Researcher: The target is a muconolactone isomerase domain-containing protein from Hyphomicrobiales, possibly a single domain of it: MKFLAIAKLQAPREQLAQYMPKEPAATLKLYVDGILEQFWFAENVGPVFLLSVESAEAARVALATLPLTAANLVVYDLLPLGPLVPLGKLIPAA

The starting design is an 87-residue minibinder: SFFSRADREAFRRRIRRVVEDVVEKADGGDDEEGEADFLREIREILKELGGAEDRQFARQLAQQFAFYSEDDPEVESEVQKLLESLQ

Backbone model:
């Protein structure tokens, strides 16, 4: 299954910066372990991850290994990504 | 091919060692400057190993460092070197 994880920063950037390089190192671990598929750094938001995991529970377990999440300095909103559905199937029969 | 698989496994193994070194130092309560070293190690590994996706991922890591560590000249230098190596 795939999930989009969108960061919600809970502290000023200056406080978060003190976790460098620990935070990106943990992010890179998720990447080489196959959990983190893609990563974007959104300027006004912070990290956006595309996760490839078994469930929403597995996604949250993986995110909890990140130091900023463990310290409650970042919270991630999870958006489950389903298969693309043809538009005809999304329009109810009238 | 067997060589591509062996290269991928070697890449993962070297990256995990870099990550473990960072995590172990931080857990020791001695938060020594390691940002520049981390970036340099990633750049060195990507010279020998890694594919296009790994290089794209490394580009995002460099942007994260640039965002959080903009006042450290040594880190800025290693960010620039990494980004140039990925072009």
């Amino acid at each position: 299954m795939k999930f989009l994880a969108i960061a919600k920063l809970q502290a000023p950037r200056e406080q978060l910066a003190q976790y460098m390089p620990k935070e990106p190192a943990a992010t890179l671990k998720l990447y080489v372990d196959g959990i983190l598929e893609q990563f974007w750094f959104a300027e006004n938001v912070g990290p956006v991850f595309l996760l490839s995991v078994e469930s929403a529970e597995a996604a949250r377990v993986a995110l909890a290994t990140l130091p900023l999440t463990a310290a409650n300095l970042v919270v991630y909103d999870l958006l489950p990504l389903g298969p693309l559905v043809p538009l005809g199937k999304l329009i109810p029969a009238a | 091919s067997f060589f591509s698989r062996a290269d991928r496994e070697a890449f993962r193994r070297r990256i995990r060692r870099v990550v473990e070194d960072v995590v172990e130092k931080a857990d020791g309560g001695d938060d020594e400057e390691g940002e520049a070293d981390f970036l340099r190690e990633i750049r060195e590994i990507l010279k020998e190993l890694g594919g296009a996706e790994d290089r794209q991922f490394a580009r995002q890591l460099a942007q994260q460092f640039a965002f959080y560590s903009e006042d450290d000249p040594e880190v800025e230098s290693e960010v620039q070197k990494l980004l140039e190596s990925l072009q």

Where does it sit?

Modeller: Its three helices cover a helical stretch of the target, from Arg13 to Asp33, and neighbouring strand residues including Phe39 and Phe41. All structures and outcomes here are computed, with none measured experimentally. Substitutions are always in the binder, and the residues they touch are the target's. Each round is compared with the parent, the best design so far.

Researcher: What happens with F38I, F57L and Q64L? Phe38 in helix 2 rests on target Pro21, Pro24, Ala25 and Leu28. In helix 3, Phe57 meets Leu28, Tyr31, Leu36 and Phe39, and Gln64 meets Phe39 and Phe41.

Modeller: The design ranks far worse, and no reliable pose emerges. Removing two aromatic rings together may hollow out the interface, but there are no contacts to check.

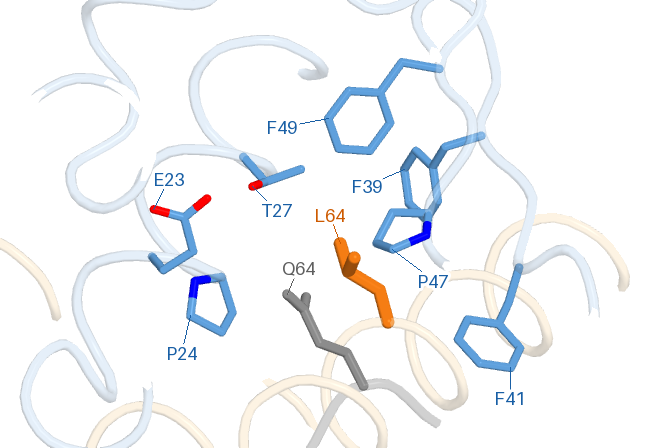
Q64L near target Pro24, Phe39 and Phe41, with the old side chain gray, the new one orange and target residues blue. Only one of the repeated predictions is pictured each time, with dashes for its possible hydrogen bonds; the text goes by what most predictions agree on, which may be fewer bonds.

Researcher: And F11W, E35H and F67W? Phe11 in helix 1 grazes target Val32, Glu35 lies against Met20 and Pro21, and Phe67 against Arg13 and Phe41.

Modeller: Predicted affinity falls. Trp11 settles on Val32, His35 hydrogen-bonds to the Met20 backbone, and Trp67 adds Leu9 and a backbone hydrogen bond to Arg13. Binder Asp54 loses its backbone bond to Tyr31, though the contacts do not clearly explain the decline.

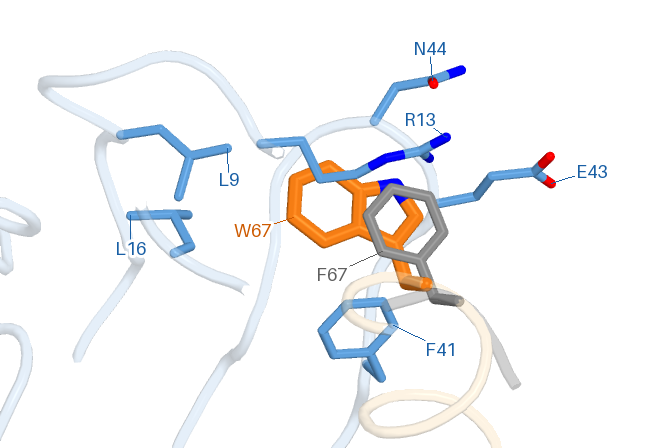
F67W beside target Leu9, Arg13 and Phe41.

Researcher: What about V19I, F38Y and D54M? Val19 touches target Ala25 and Leu28, Phe38 covers the same helix, and Asp54 hydrogen-bonds to Tyr31.

Modeller: This ranks far lower, without a dependable pose. Methionine cannot reproduce aspartate's side-chain hydrogen bonding, and tyrosine brings a hydroxyl to a nonpolar patch. Either could contribute.

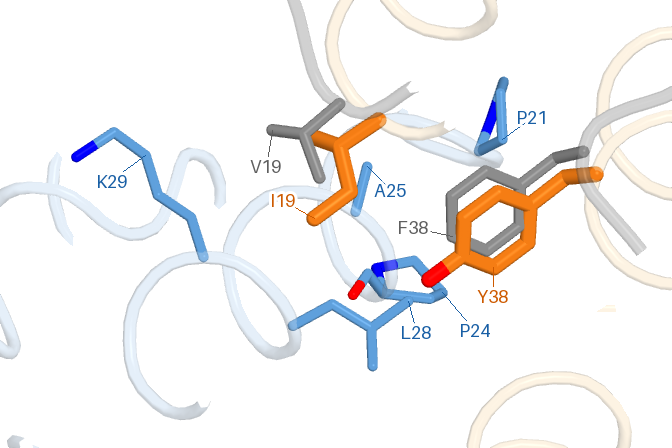
F38Y and V19I near target Pro24, Ala25 and Leu28.

Researcher: Suppose F38Y comes with F11M and A26L, where Phe11 brushes target Val32 and Ala26 touches Lys22?

Modeller: The modelled interface deteriorates sharply. Leu26 adds Pro21, but Met11 makes no stable contact, and Tyr38 lacks phenylalanine's contacts with Pro24 and Leu28. Binder Val22 also leaves Pro21 and Ala25. The patch probably suits a plain phenyl ring.

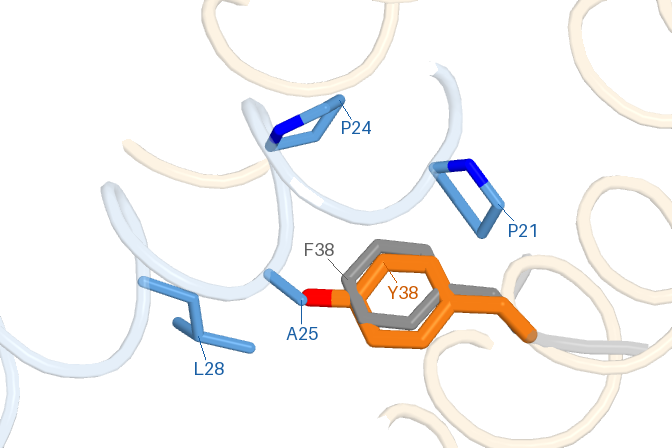
F38Y with target Pro21, Pro24, Ala25 and Leu28.

Researcher: How do V22W, Q64F and F65M fare? Val22 touches target Pro21, Lys22 and Ala25, Gln64 touches Phe39 and Phe41, and Phe65 spans Met20, Pro21 and Pro24.

Modeller: They are predicted to weaken binding. Phe64 reaches further, adding Met20, Glu23, Pro24 and Pro47, but Trp22 keeps only Pro21 and Met65 only Pro24. Bulk at 22 and 64 may disturb the fit against the target helix.

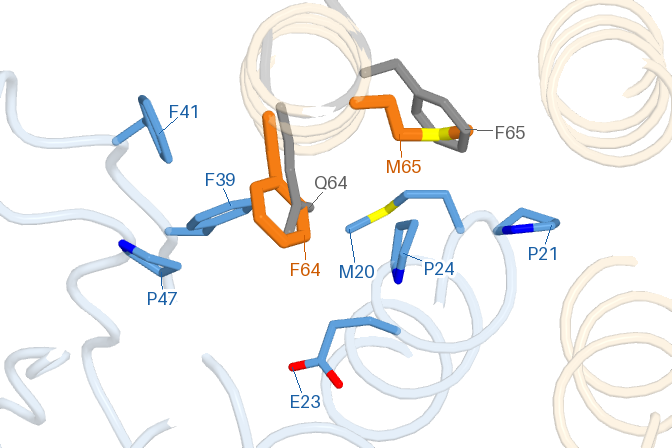
Q64F and F65M around target Met20, Pro24, Phe39 and Phe41.

Researcher: What of E53D and L61A in helix 3? Glu53's backbone hydrogen-bonds to target Tyr31, and Leu61 sits among Pro24, Leu28 and Phe39.

Modeller: Predicted affinity falls steeply. Asp53 hardly reaches Tyr31, and Ala61 retains only Phe39. Binder Arg16 also loses its bond to the Val32 backbone. Alanine likely leaves a cavity where leucine bridges the target's helix and strand.

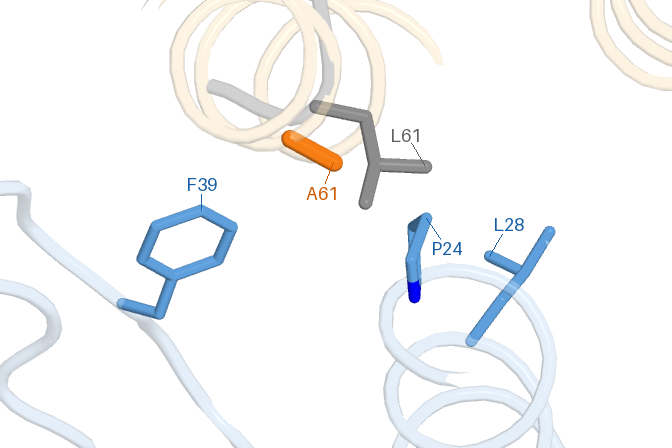
L61A facing target Pro24, Leu28 and Phe39.

Researcher: And F57K with Q60N? Phe57 occupies the patch around target Leu28, Tyr31 and Phe39, while Gln60 lies on Phe39 and bonds to the Phe41 backbone.

Modeller: The pair ranks far worse. Lys57 hydrogen-bonds to Gln38 and the Glu37 backbone but gives up Leu28 and Leu36. Asn60 bonds to the Phe39 backbone and touches Trp40. The new bonds may not repay the cost of placing a charge beside hydrophobic residues.

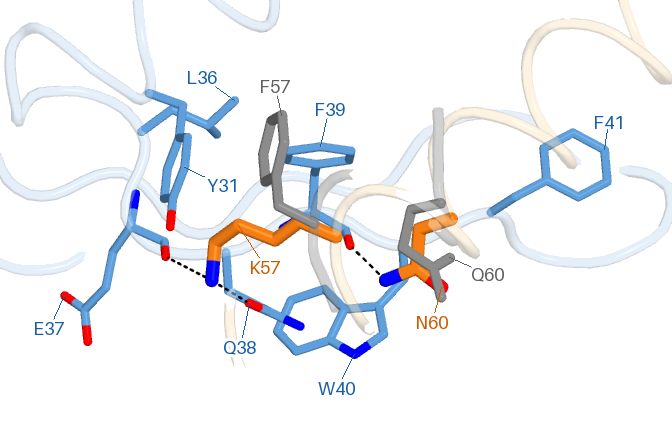
F57K and Q60N near target Tyr31, Glu37, Gln38 and Phe39.

Researcher: What do E35P, D54A and Y68F do? Glu35 touches target Met20 and Pro21, Asp54 bonds to Tyr31, and Tyr68 nestles among Arg13, Leu16, Ala17, Met20 and Phe41.

Modeller: They are predicted to weaken binding greatly. Pro35 keeps its partners, but Ala54 loses Tyr31. Phe68 picks up target Leu68 while leaving Arg13, Ala17 and Phe41. Both the lost polar groups may matter, and proline may strain helix 2.

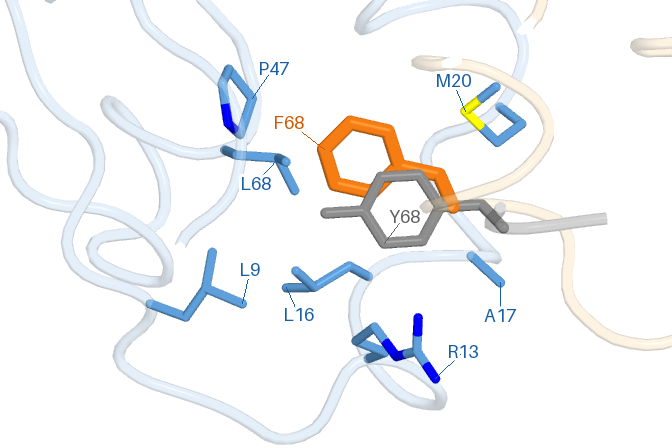
Y68F among target Arg13, Leu16, Met20 and Leu68.

Researcher: What about tryptophans, E35W and Q60W? Glu35 borders target Met20 and Pro21, and Gln60 meets Phe39 and the Phe41 backbone.

Modeller: The design ranks lower, and the pose shifts. Trp35 lies on Pro21, Lys22 and Ala25, while Trp60 meets Pro24, Thr27 and Phe39 without the backbone bond. Binder Val19 and Val22 lose Ala25, suggesting that the large rings displace helix 1.

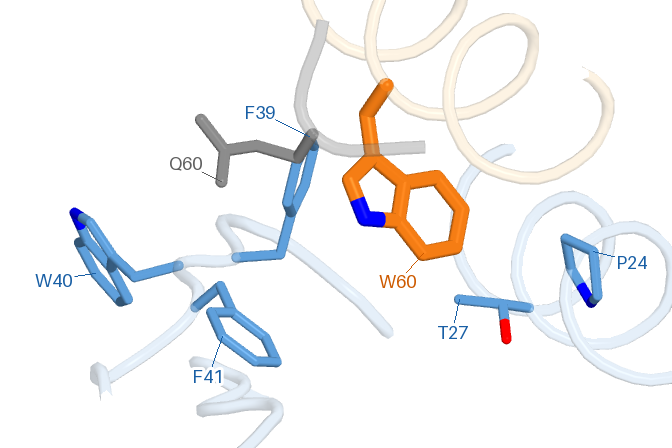
Q60W near target Pro24, Thr27 and Phe39.

Researcher: And R12W, I15F and F38N? Arg12 skims target Val32, Ile15 touches Leu28 and Val32, and Phe38 covers the patch from Pro21 to Leu28.

Modeller: The modelled interface deteriorates badly, again with a shifted pose. Trp12 reaches Leu28 and Val32, Phe15 keeps only Leu28, and Asn38 finds no lasting partner. Binder Arg16 loses its salt bridge to Asp33. Small, polar asparagine is probably a poor cover for that nonpolar surface.

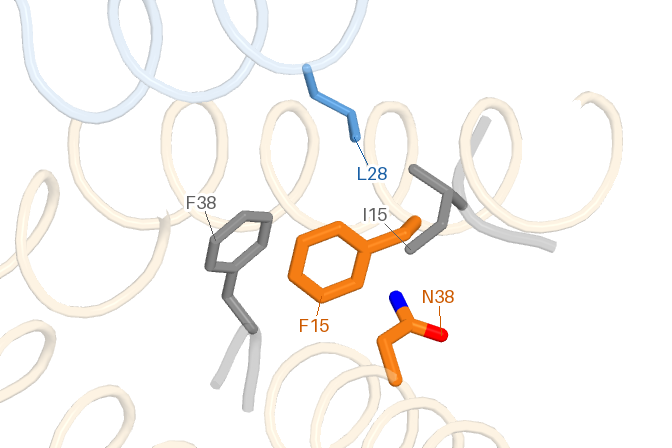
F38N and I15F near target Leu28, with the old binder laid onto the new pose.

Researcher: How about I15M and E70Q? Ile15 rests on target Leu28 and Val32, while Glu70, in a loop, has no consistent contact.

Modeller: Predicted affinity rises, and this becomes the parent. Met15 keeps both partners, Gln70 touches Glu14 and Ala17, and binder Asp27 gains a salt bridge to Lys22. Flexible methionine may fit more easily, or removing a negative charge near Glu14 may help. Their effects cannot be separated.

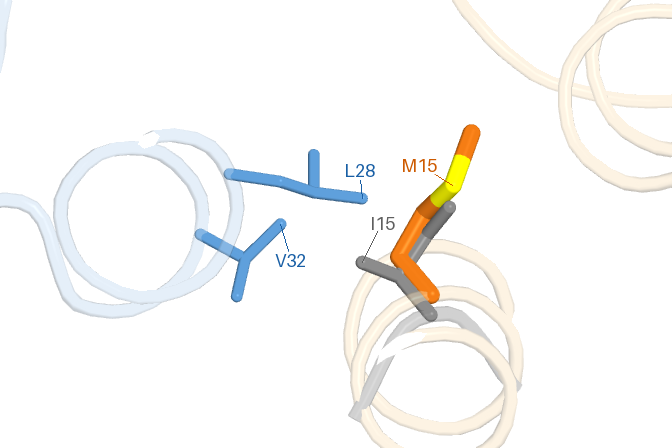
I15M against target Leu28 and Val32.

Researcher: From that parent, what do D31N, E35D and D54E give? Asp31 has no regular partner, Glu35 touches target Met20 and Pro21, and Asp54 bonds to Tyr31.

Modeller: The result ranks worse. Asn31 only brushes Met20 and Pro21, and Asp35 keeps both. Glu54 loses the Tyr31 bond, and binder Asp27 its salt bridge. Since glutamate preserves the charge, position 54 may depend on exact geometry.

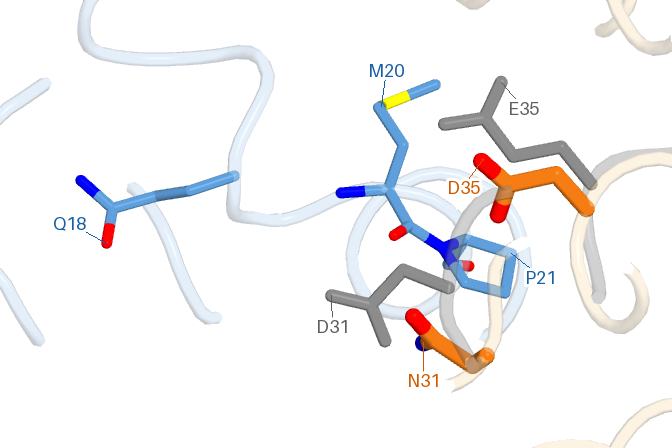
E35D and D31N beside target Gln18, Met20 and Pro21.

Researcher: And V22M, Q60V and F67L? Val22 now touches target Pro21 and Ala25. Gln60 lies on Phe39 and Trp40 and bonds to the Phe41 backbone, while Phe67 meets Leu9, Arg13 and Phe41.

Modeller: The ranking is essentially unchanged, so the parent stays. Met22 keeps its partners, Val60 keeps the packing without the bond, and Leu67 retains only Phe41. The lost contacts appear dispensable, unless gains elsewhere offset them.

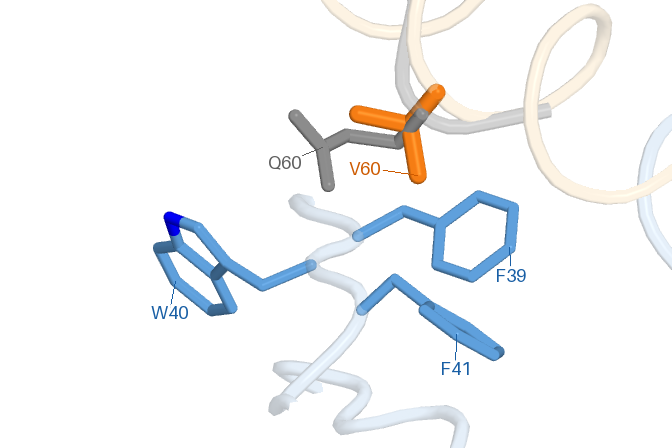
Q60V beside target Phe39, Trp40 and Phe41.

Researcher: What about D54A with F65M? Asp54 bonds to target Tyr31, and Phe65 covers Met20, Pro21 and Pro24.

Modeller: Predicted affinity drops a long way. Met65 preserves that packing, whereas Ala54 loses Tyr31. Binder Met15 also leaves Val32, and Ile42 leaves Leu28. That points toward Asp54 as an anchor, without clearing Met65.

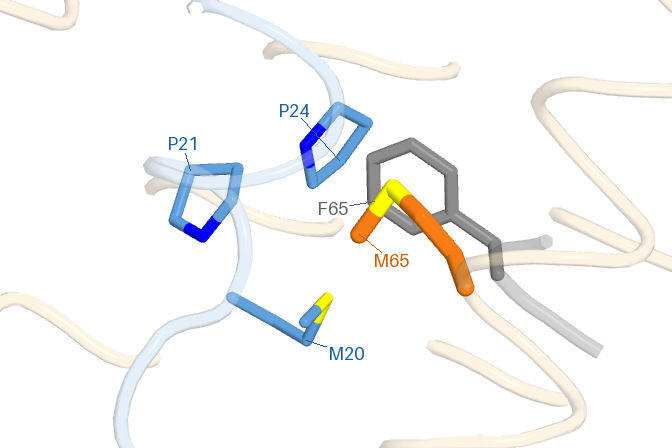
F65M against target Met20, Pro21 and Pro24.

Researcher: And F57V with Q60S? Phe57 now touches target Thr27, Leu28, Tyr31 and Phe39, and Gln60 meets Phe39, Trp40 and the Phe41 backbone.

Modeller: The modelled interface improves, and both substitutions carry forward. Val57 meets Tyr31, Gln38 and Phe39. Ser60 bonds to the Phe39 backbone while still touching Trp40, and binder Glu53 gains a backbone bond to Gln38. The smaller pair may let helix 3 settle against the strand, without the charge that lysine brings.

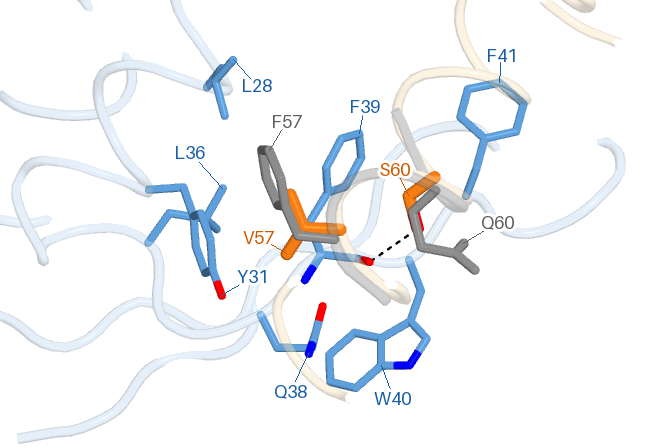
F57V and Q60S along target Tyr31, Gln38, Phe39 and Trp40.

Researcher: What follows from D54N, V57L and Q63T? Asp54 bonds to and lies against target Tyr31, Val57 meets Tyr31, Gln38 and Phe39, and Gln63 touches Phe41.

Modeller: This ranks far below the parent. Asn54 scarcely contacts Tyr31, Leu57 trades Gln38 for Leu28, and Thr63 stays on Phe41. Asparagine is close to aspartate in size, so the carboxylate itself may matter, although Leu57 could share the blame.

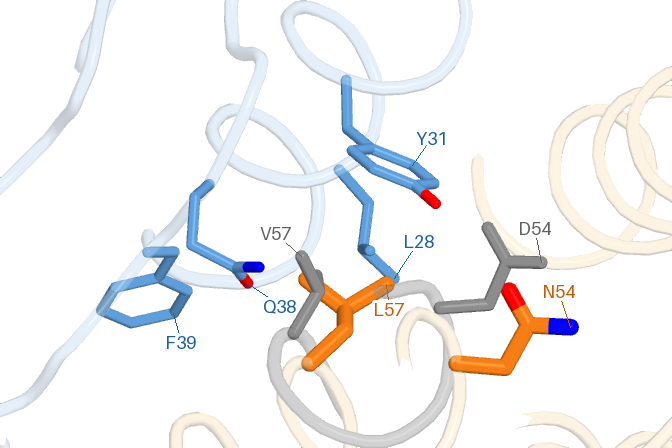
V57L and D54N near target Leu28, Tyr31, Gln38 and Phe39.

Researcher: How do D31K, F65I and F67Y fare? Asp31 now touches target Pro21, Phe65 covers Met20, Pro21 and Pro24, and Phe67 meets Leu9, Arg13 and Phe41.

Modeller: Together they are predicted to strengthen binding, giving a new parent. Lys31 bonds to the Ala17 backbone and lies along Gln18 and Met20. Ile65 keeps only Pro24, Tyr67 keeps Arg13 and Phe41, and binder Gln64 gains Met20. Lysine's reach and hydrogen-bond donor offer a plausible reason, but no substitution is isolated.

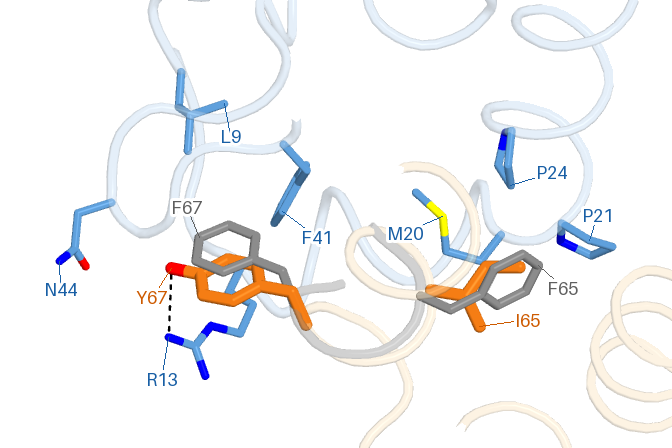
F67Y and F65I near target Arg13, Pro24 and Phe41.

Researcher: And L61F with Y68M? Leu61 touches target Pro24, Thr27, Leu28 and Phe39, while Tyr68 sits among Arg13, Leu16, Ala17, Met20 and Phe41.

Modeller: The design ranks much lower. Phe61 exchanges Pro24 for Tyr31. Met68 leaves Arg13, Ala17 and Phe41 for target Tyr19, Glu23 and Leu68, and binder Lys31 loses its backbone bond. The larger ring and the relocated methionine may both unsettle the fit.

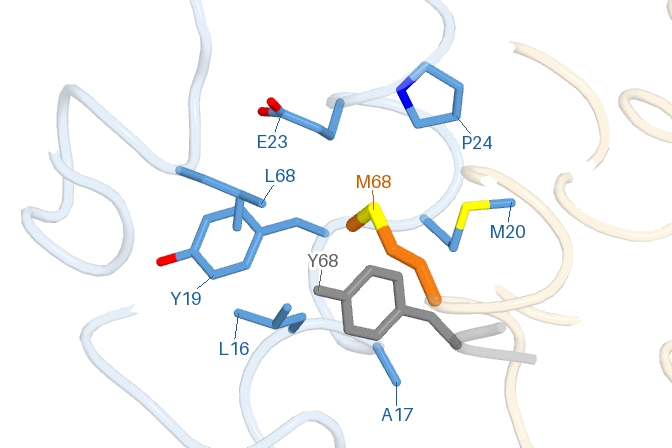
Y68M among target Leu16, Tyr19, Met20 and Glu23.

Researcher: Which design comes out best overall?

Modeller: The one carrying I15M, D31K, F57V, Q60S, F65I, F67Y and E70Q. It ranks far better than the start, with a confidently predicted interface. Its sequence is: SFFSRADREAFRRRMRRVVEDVVEKADGGDKEEGEADFLREIREILKELGGAEDRQVARSLAQQIAYYSQDDPEVESEVQKLLESLQ

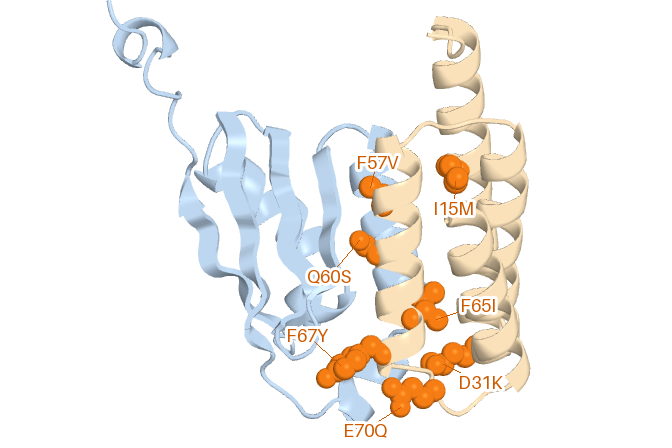
The whole final complex, with the target pale blue, the binder pale orange and side chains that differ from the start as orange spheres.

Researcher: So what does this target want from a binder?

Modeller: The predictions favor nonpolar cover over target Pro24, Ala25, Leu28 and Val32, supplied by binder Met15, Val19, Phe38 and Leu61. They also favor Asp54 bonding to target Tyr31, and Tyr68 between the target's helix and Phe41. Every design replacing Phe38, Asp54, Leu61 or Tyr68 ranks lower, as does every one replacing Glu35, though always with other substitutions present.

Along the target strand, they favor a small nonpolar residue at binder position 57 paired with a small hydrogen-bonding one at 60. At the edges, the best design has binder Lys31 reaching the Ala17 backbone, Ile65 on Pro24 and Tyr67 on Arg13 and Phe41, with salt bridges from binder Arg16 to Asp33 and Asp27 to Lys22.

They argue against a charge at binder position 57, a cavity or a ring at 61, and tryptophan at 22, 35 or 60. Extra contacts seem worth little when they disturb the central packing or the bond to target Tyr31.